User: The target is a bacterial NUDIX domain-containing protein.

Target sequence: MPPTVHMTQESPITRQAARVVLFDHEDRVLLFRAAMPRANGRQSRPFWITPGGGMNPGETPAEAARRELREETGLEQAELGPCVWLRRHVFHWEGAWIEQRESYFVARTAAFDVSTEGHEELERRFLQEHRWWRLSEIAASPERFVPGGFAQLAAPLAAGQFPREPIVVGV

Starting binder: RTSKERTLSFLQDMASQSGDFGDPDNVALLSFLYRAVRAVPDSAASLRRAMDEAIPEARRIIAERNR

Computed backbone of the complex, before any changes:
């Protein structure tokens, strides 16, 4: 038997992204609400996602995280901490298998006015709001958060307890 | 990174999350938008026009798939 269910997936194209679990001074986390259009005039079921996105060629994950923060929030002076989470998943897209590898960095910031002026037009259409969430609010919410189990995963980080190695987090 | 490259990268990020949620209609929508954006010059006007034209057509495609 060939070694795999994943033989056609074993050479996926790797796409790397960096994201930031950004806390304010009240241990709230900044998330964007993503929703996409549907044929019936409604949007897709929304989900909340951290600032972040795909890495440019030649960037380290940390460089991409800082760039994405600046582009998506206007924050230029975040104290970026270590990579704390790794998230991976494989999906079929545009005739290829893609392995998306996401590196999540923890960061803290003083209060600032979030600016979405750096969003591209499509980002403005799909990322329709942002919110500083308390972890207790996330835990009690019926909405979807990425990654799953967000409040439980983020609680040690809010307390300044960082893993020695990034932990693998769920899809 | 150019505006076109950022837009294509964003669509791929959203497709990754939509696939993760098991939403093939969103993946199909995002694939259609990706192709439309890829086909036009890298200017703000061309990107906006491509998106304005593609979103209604993508909605139609999703409706057809759900019949």
């Amino acid at each position: 038997m060939p070694p795999t269910v994943h033989m056609t997936q074993e050479s996926p194209i790797t796409r790397q992204a960096a994201r930031v679990v950004l806390f304010d001074h009240e241990d709230r986390v900044l998330l964007f609400r993503a929703a996409m259009p549907r044929a019936n005039g409604r949007q897709s079921r929304p989900f909340w996602i951290t600032p972040g996105g795909g890495m440019n060629p030649g960037e380290t994950p940390a460089e991409a995280a800082r760039r994405e923060l600046r582009e998506e929030t206007g924050l230029e002076q975040a104290e970026l901490g270590p990579c704390v989470w790794l998230r991976r998943h494989v999906f079929h897209w545009e005739g290829a298998w893609i392995e998306q590898r996401e590196s999540y960095f923890v960061a803290r910031t003083a209060a600032f006015d979030v600016s979405t002026e750096g969003h591209e037009e499509l980002e403005r259409r799909f990322l329709q709001e942002h919110r500083w969430w308390r972890l207790s609010e996330i835990a009690a919410s019926p909405e979807r958060f990425v990654p799953g189990g967000f409040a439980q995963l983020a609680a040690p980080l809010a307390a300044g307890q960082f893993p020695r190695e990034p932990i693998v987090v769920g899809v | 990174r150019t505006s076109k490259e950022r837009t294509l990268s964003f669509l791929q990020d959203m497709a990754s999350q939509s696939g993760d949620f098991g939403d093939p209609d969103n993946v199909a929508l995002l694939s259609f938008l990706y192709r439309a954006v890829r086909a036009v010059p890298d200017s703000a006007a061309s990107l906006r026009r491509a998106m304005d034209e593609a979103i209604p057509e993508a909605r139609r495609i999703i409706a057809e798939r759900n019949r």

Expert: All structures and outcomes here are model predictions, not experimental measurements.

User: In the first trial, what does the binder edit F21R do?

Expert: Predicted binding is unchanged. On helix 1, F21 rests against the target's F47, R144 and V146, whereas arginine finds no steady partner. The contacts don't explain why that loss is tolerated. The starting binder remains the template, the design on which edits are made.

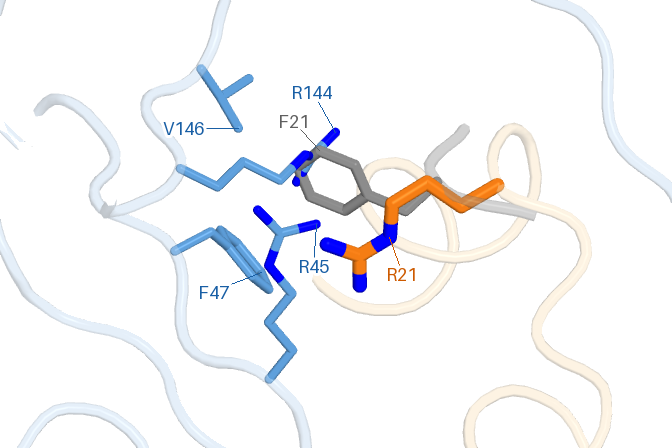
F21R beside target R45, F47, R144 and V146, with the old side chain gray, the new one orange and target residues blue. Each close-up shows one of several predicted models, with close polar atoms joined by dashes; the text counts only contacts that most of the models share.

User: What about G19S, on the same helix?

Expert: The modelled interface improves. Glycine has no lasting contact with the target, while serine sits against its F91. That added packing may outweigh the loss of a hydrogen bond from binder R1 and a salt bridge from binder D25. G19S joins the template.

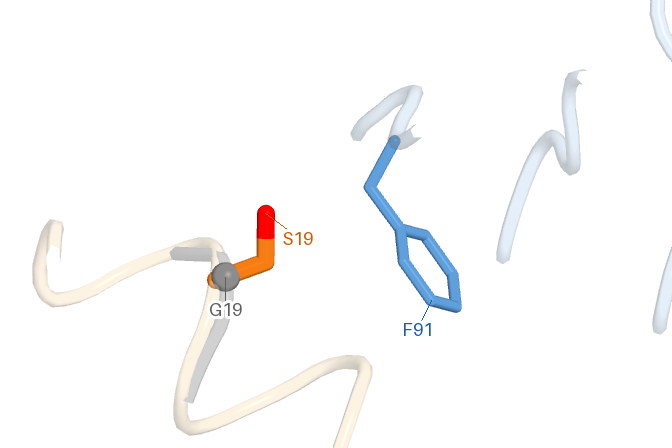
G19S with target F91.

User: And R59H, on helix 3?

Expert: This design is predicted to bind more tightly. Both side chains lie against the target's P37, R38 and A39, but the hydrogen bond moves from the backbone of R38 to that of P37. Binder M14 also reaches target M36. The shorter, less flexible histidine may fit this strand better. R59H is carried forward.

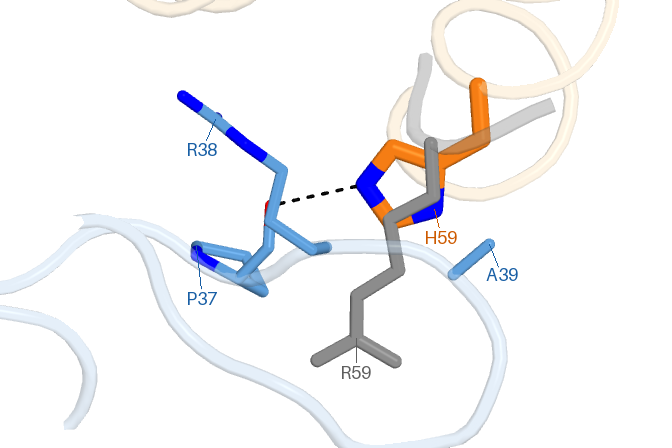
R59H alongside target P37, R38 and A39.

User: How does L30F fare?

Expert: It ranks lower, so the template keeps leucine. From helix 2, L30 touches the target's M36, W93 and F126. Phenylalanine loses W93, and binder F10 and L11 both lose target L122, suggesting that the larger ring disturbs the surrounding hydrophobic packing.

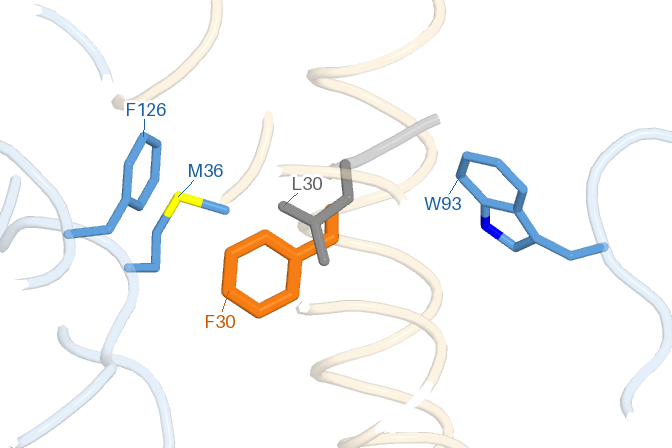
L30F among target M36, W93 and F126.

User: What happens with L11W?

Expert: Predicted binding is greatly reduced. L11, on helix 1, meets target L122, while tryptophan meets F126 instead. Some contacts form elsewhere, but binder F10, L29 and L30 lose target L122, P37 and F126, respectively. The bulky indole probably forces both helices to repack. L11 stays.

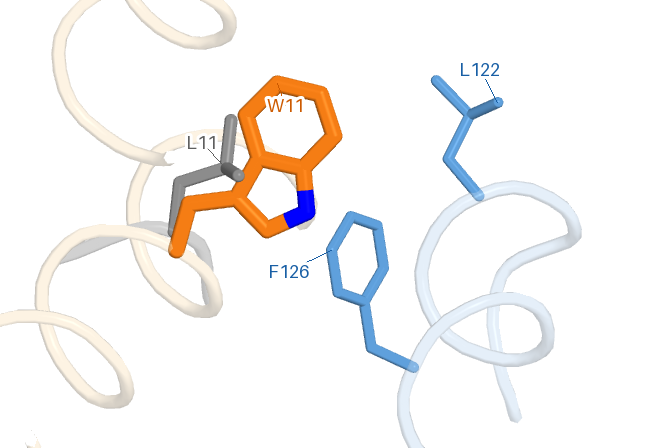
L11W with target L122 and F126.

User: Suppose F21S and H59L are made together?

Expert: The pair is predicted to be harmless, and the template stays as it is. S21 trades the ring's packing for a hydrogen bond to target R144. L59 still touches target P37 and R38, but gives up A39 and the backbone hydrogen bond. This trial cannot separate their effects.

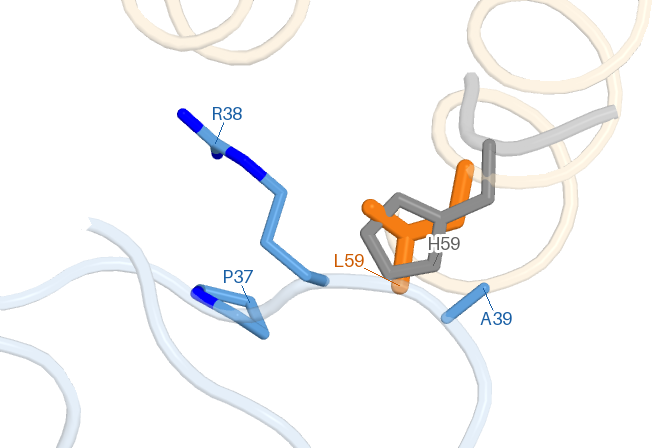
H59L beside target P37, R38 and A39.

User: What about M51Q with D52E, both on helix 3?

Expert: The design ranks about the same, and neither edit is kept. Q51 retains methionine's contact with target L122 but not E121. E52 loses aspartate's salt bridge to target R125 and sits near the similarly charged E121, which suggests that the bridge is dispensable.

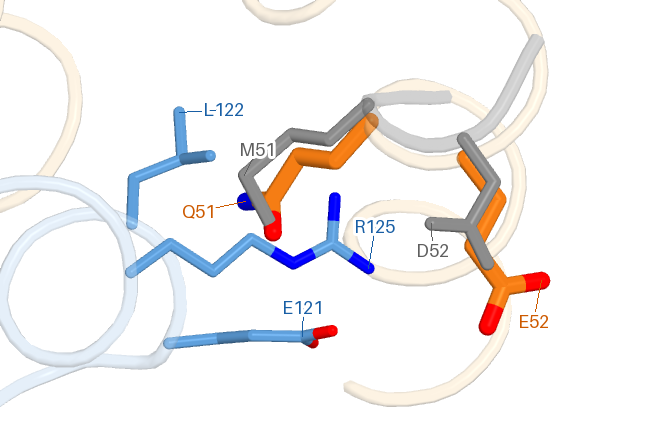
M51Q and D52E near target E121, L122 and R125.

User: Does Y34F make a difference?

Expert: The modelled interface holds steady. Either ring on helix 2 lies against the target's W93 and E94, so the hydroxyl appears to add little. The template retains Y34.

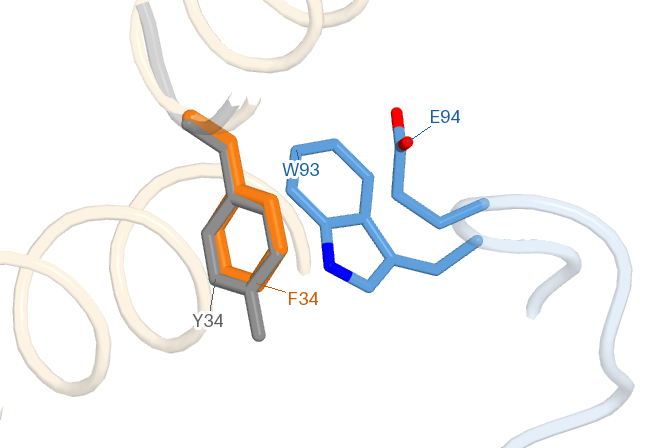
Y34F with target W93 and E94.

User: And D52N?

Expert: This edit is predicted to be harmless, though it is not adopted. The salt bridge to target R125 becomes a hydrogen bond, so a neutral polar group seems to serve as well as a charged one.

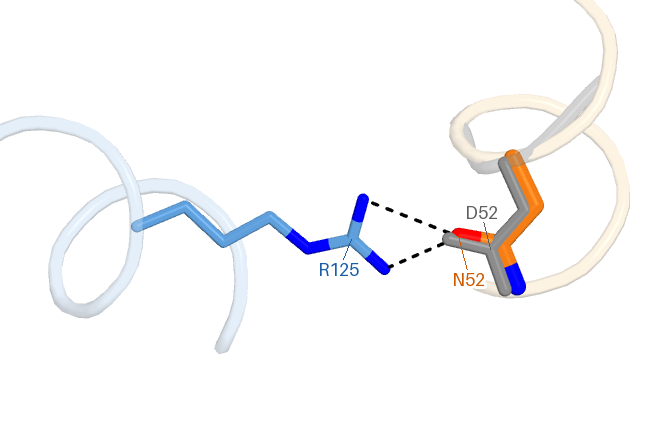
D52N next to target R125.

User: What does R1Q do?

Expert: It leaves predicted binding unchanged. In the binder's opening loop, glutamine preserves the packing and hydrogen bond with target N56. It forfeits arginine's salt bridges to target E68 and E71, but also removes a positive charge near target R67, which may compensate. R1 stays.

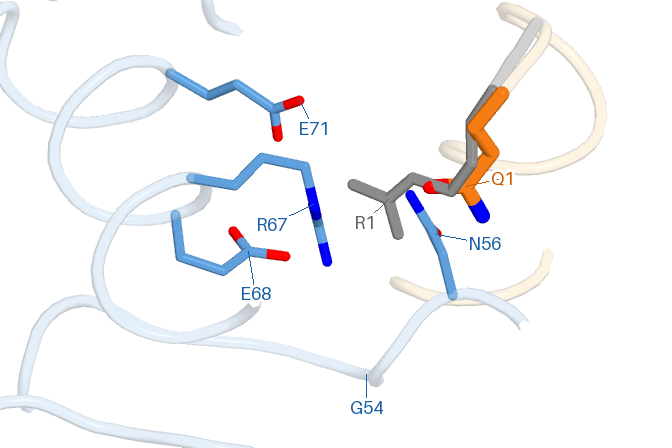
R1Q near target G54, N56, R67, E68 and E71.

User: How about Q17F together with H59L?

Expert: The combination ranks higher, and both edits enter the template. On helix 1, Q17 touches target F47 and I49 and hydrogen-bonds to R87 and E102. Phenylalanine cannot make those bonds, but nestles against all four, plus the target's R19 and V146. Binder S16 also gains hydrogen bonds to target R87, while L59 again loses target A39 and the bond to P37. Fuller packing at position 17 is a plausible cause, although neither edit is tested alone.

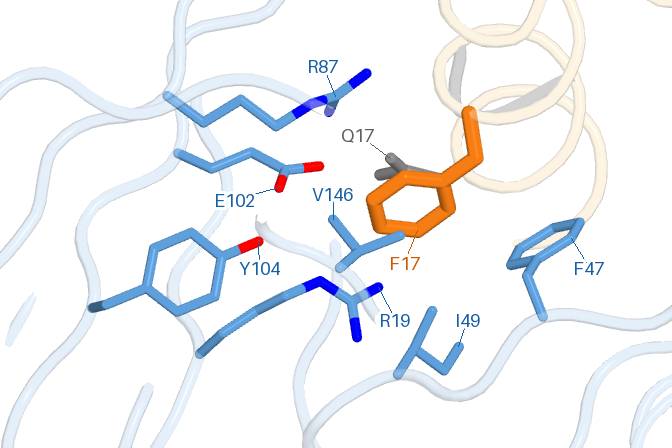
Q17F amid target R19, F47, I49, R87, E102, Y104 and V146.

User: What comes of Q12W plus R35Y?

Expert: The design ranks level with the template, which is retained. On helix 1, W12 adds target I98 to glutamine's contacts with R15 and W93. On helix 2, Y35 loses arginine's salt bridge to target E94 and has no consistent partner. A gain and a loss may cancel, or both may be minor.

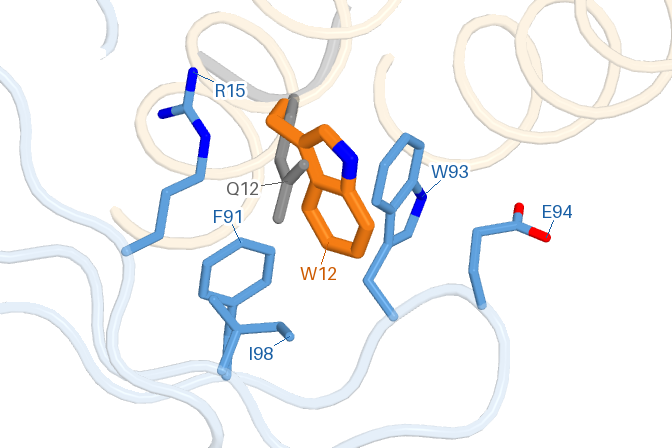
Q12W with target R15, F91, W93, E94 and I98.

User: And F10L, on helix 1?

Expert: Predicted binding is about the same, so F10 stays. Leucine keeps the target's L122 and E123 but no longer reaches F126 or L127. The part of the packing that a smaller hydrophobic side chain can supply may be enough.

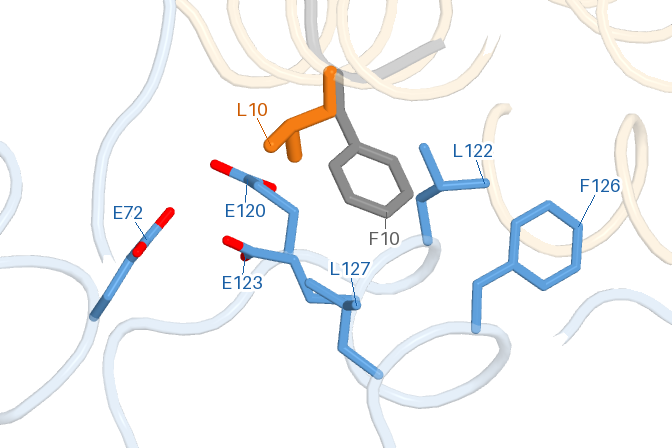
F10L near target E72, E120, L122, E123, F126 and L127.

User: How does D13N compare?

Expert: The modelled interface is neither better nor worse. D13, on helix 1, forms salt bridges with target R15 and R19 and hydrogen bonds with Q100 and the G54 backbone, but lies near the negative E102. Asparagine instead hydrogen-bonds to R19 and E102, so relief of repulsion may offset the lost bonds. The template keeps D13.

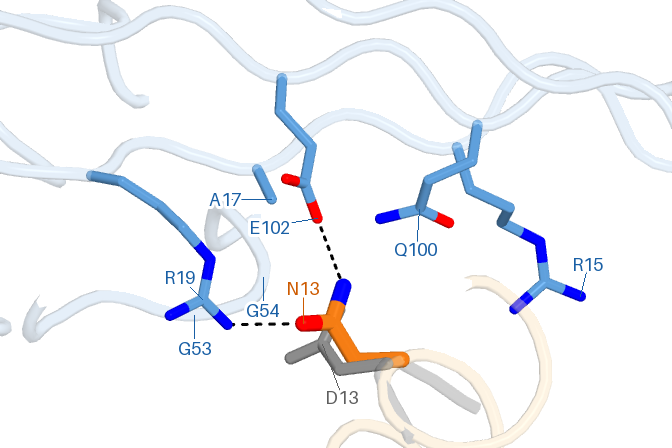
D13N among target R15, A17, R19, G53, G54, Q100 and E102.

User: What about L30P?

Expert: The modelled interface deteriorates, and the edit is dropped. Proline holds on to target M36 and W93 but loses F126, while binder D13 and S16 lose hydrogen bonds to target G54 and R87, respectively. Lacking a backbone amide hydrogen, proline may also distort helix 2.

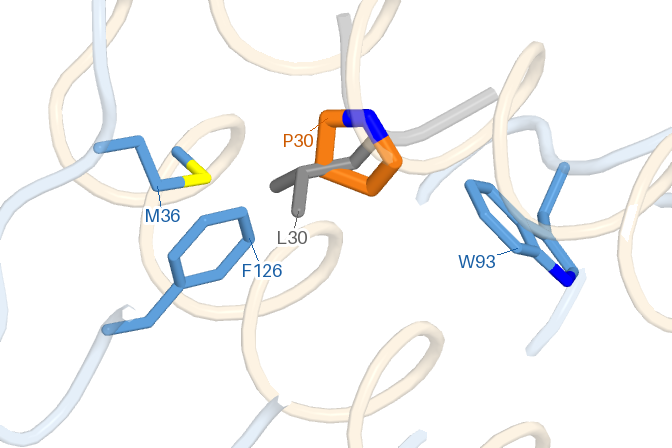
L30P with target M36, W93 and F126.

User: What does D52L do?

Expert: This design is predicted to bind more weakly, so D52 stays. Leucine leans on target E121 instead of pairing with R125, and binder I55 loses target F126. The missing salt bridge alone is an unlikely explanation, since the designs with N52 and E52 lack it too. More plausibly, these charged surroundings suit a polar side chain.

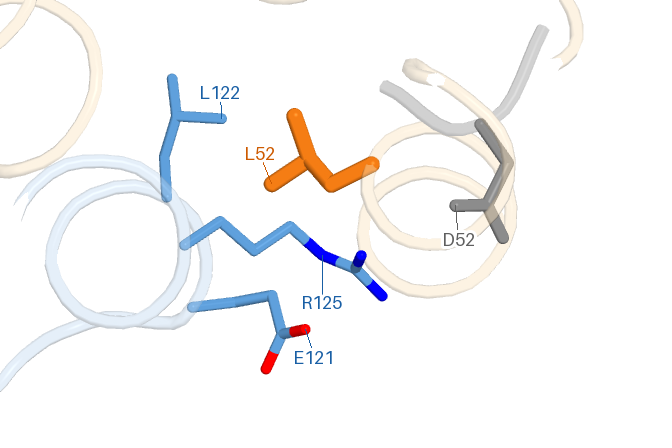
D52L beside target E121, L122 and R125.

User: Which design ranks highest overall?

Expert: The template carrying Q17F, G19S and R59L, the last by way of histidine. It ranks far higher than the start, and its interface is predicted with confidence.

Final binder: RTSKERTLSFLQDMASFSSDFGDPDNVALLSFLYRAVRAVPDSAASLRRAMDEAIPEALRIIAERNR

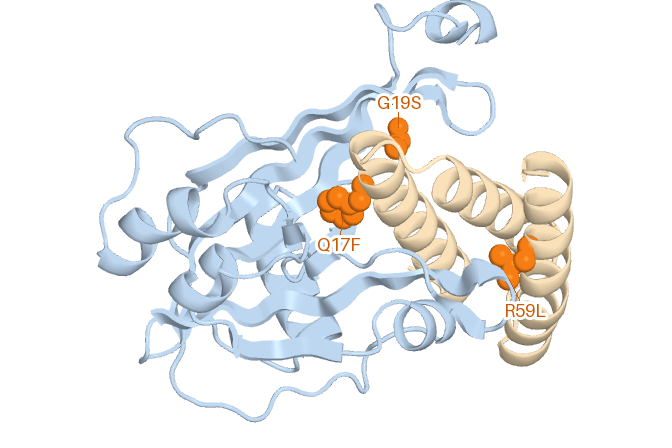
The final complex, with the target pale blue, the binder pale orange and the side chains from Q17F, G19S and R59L as orange spheres.

User: So what does this target want from a binder?

Expert: The predictions favor closely fitted packing from helices 1 and 2. On helix 1, that means serine over glycine at 19, against target F91, and phenylalanine at 17, among target F47, I49 and V146, though the latter is seen only alongside L59. Leucine is preferred at 11, against target L122, and at 30, where it spans target M36, W93 and F126.

On helix 3, the higher-ranked designs place histidine or leucine at 59, beside target P37 and R38, and keep 52 polar near target R125. Binder positions 1, 10, 13, 21 and 34 tolerate the replacements tried, and several salt bridges can be lost with little predicted effect.

The models disfavor tryptophan at 11 most strongly, and also phenylalanine or proline at 30 and leucine at 52.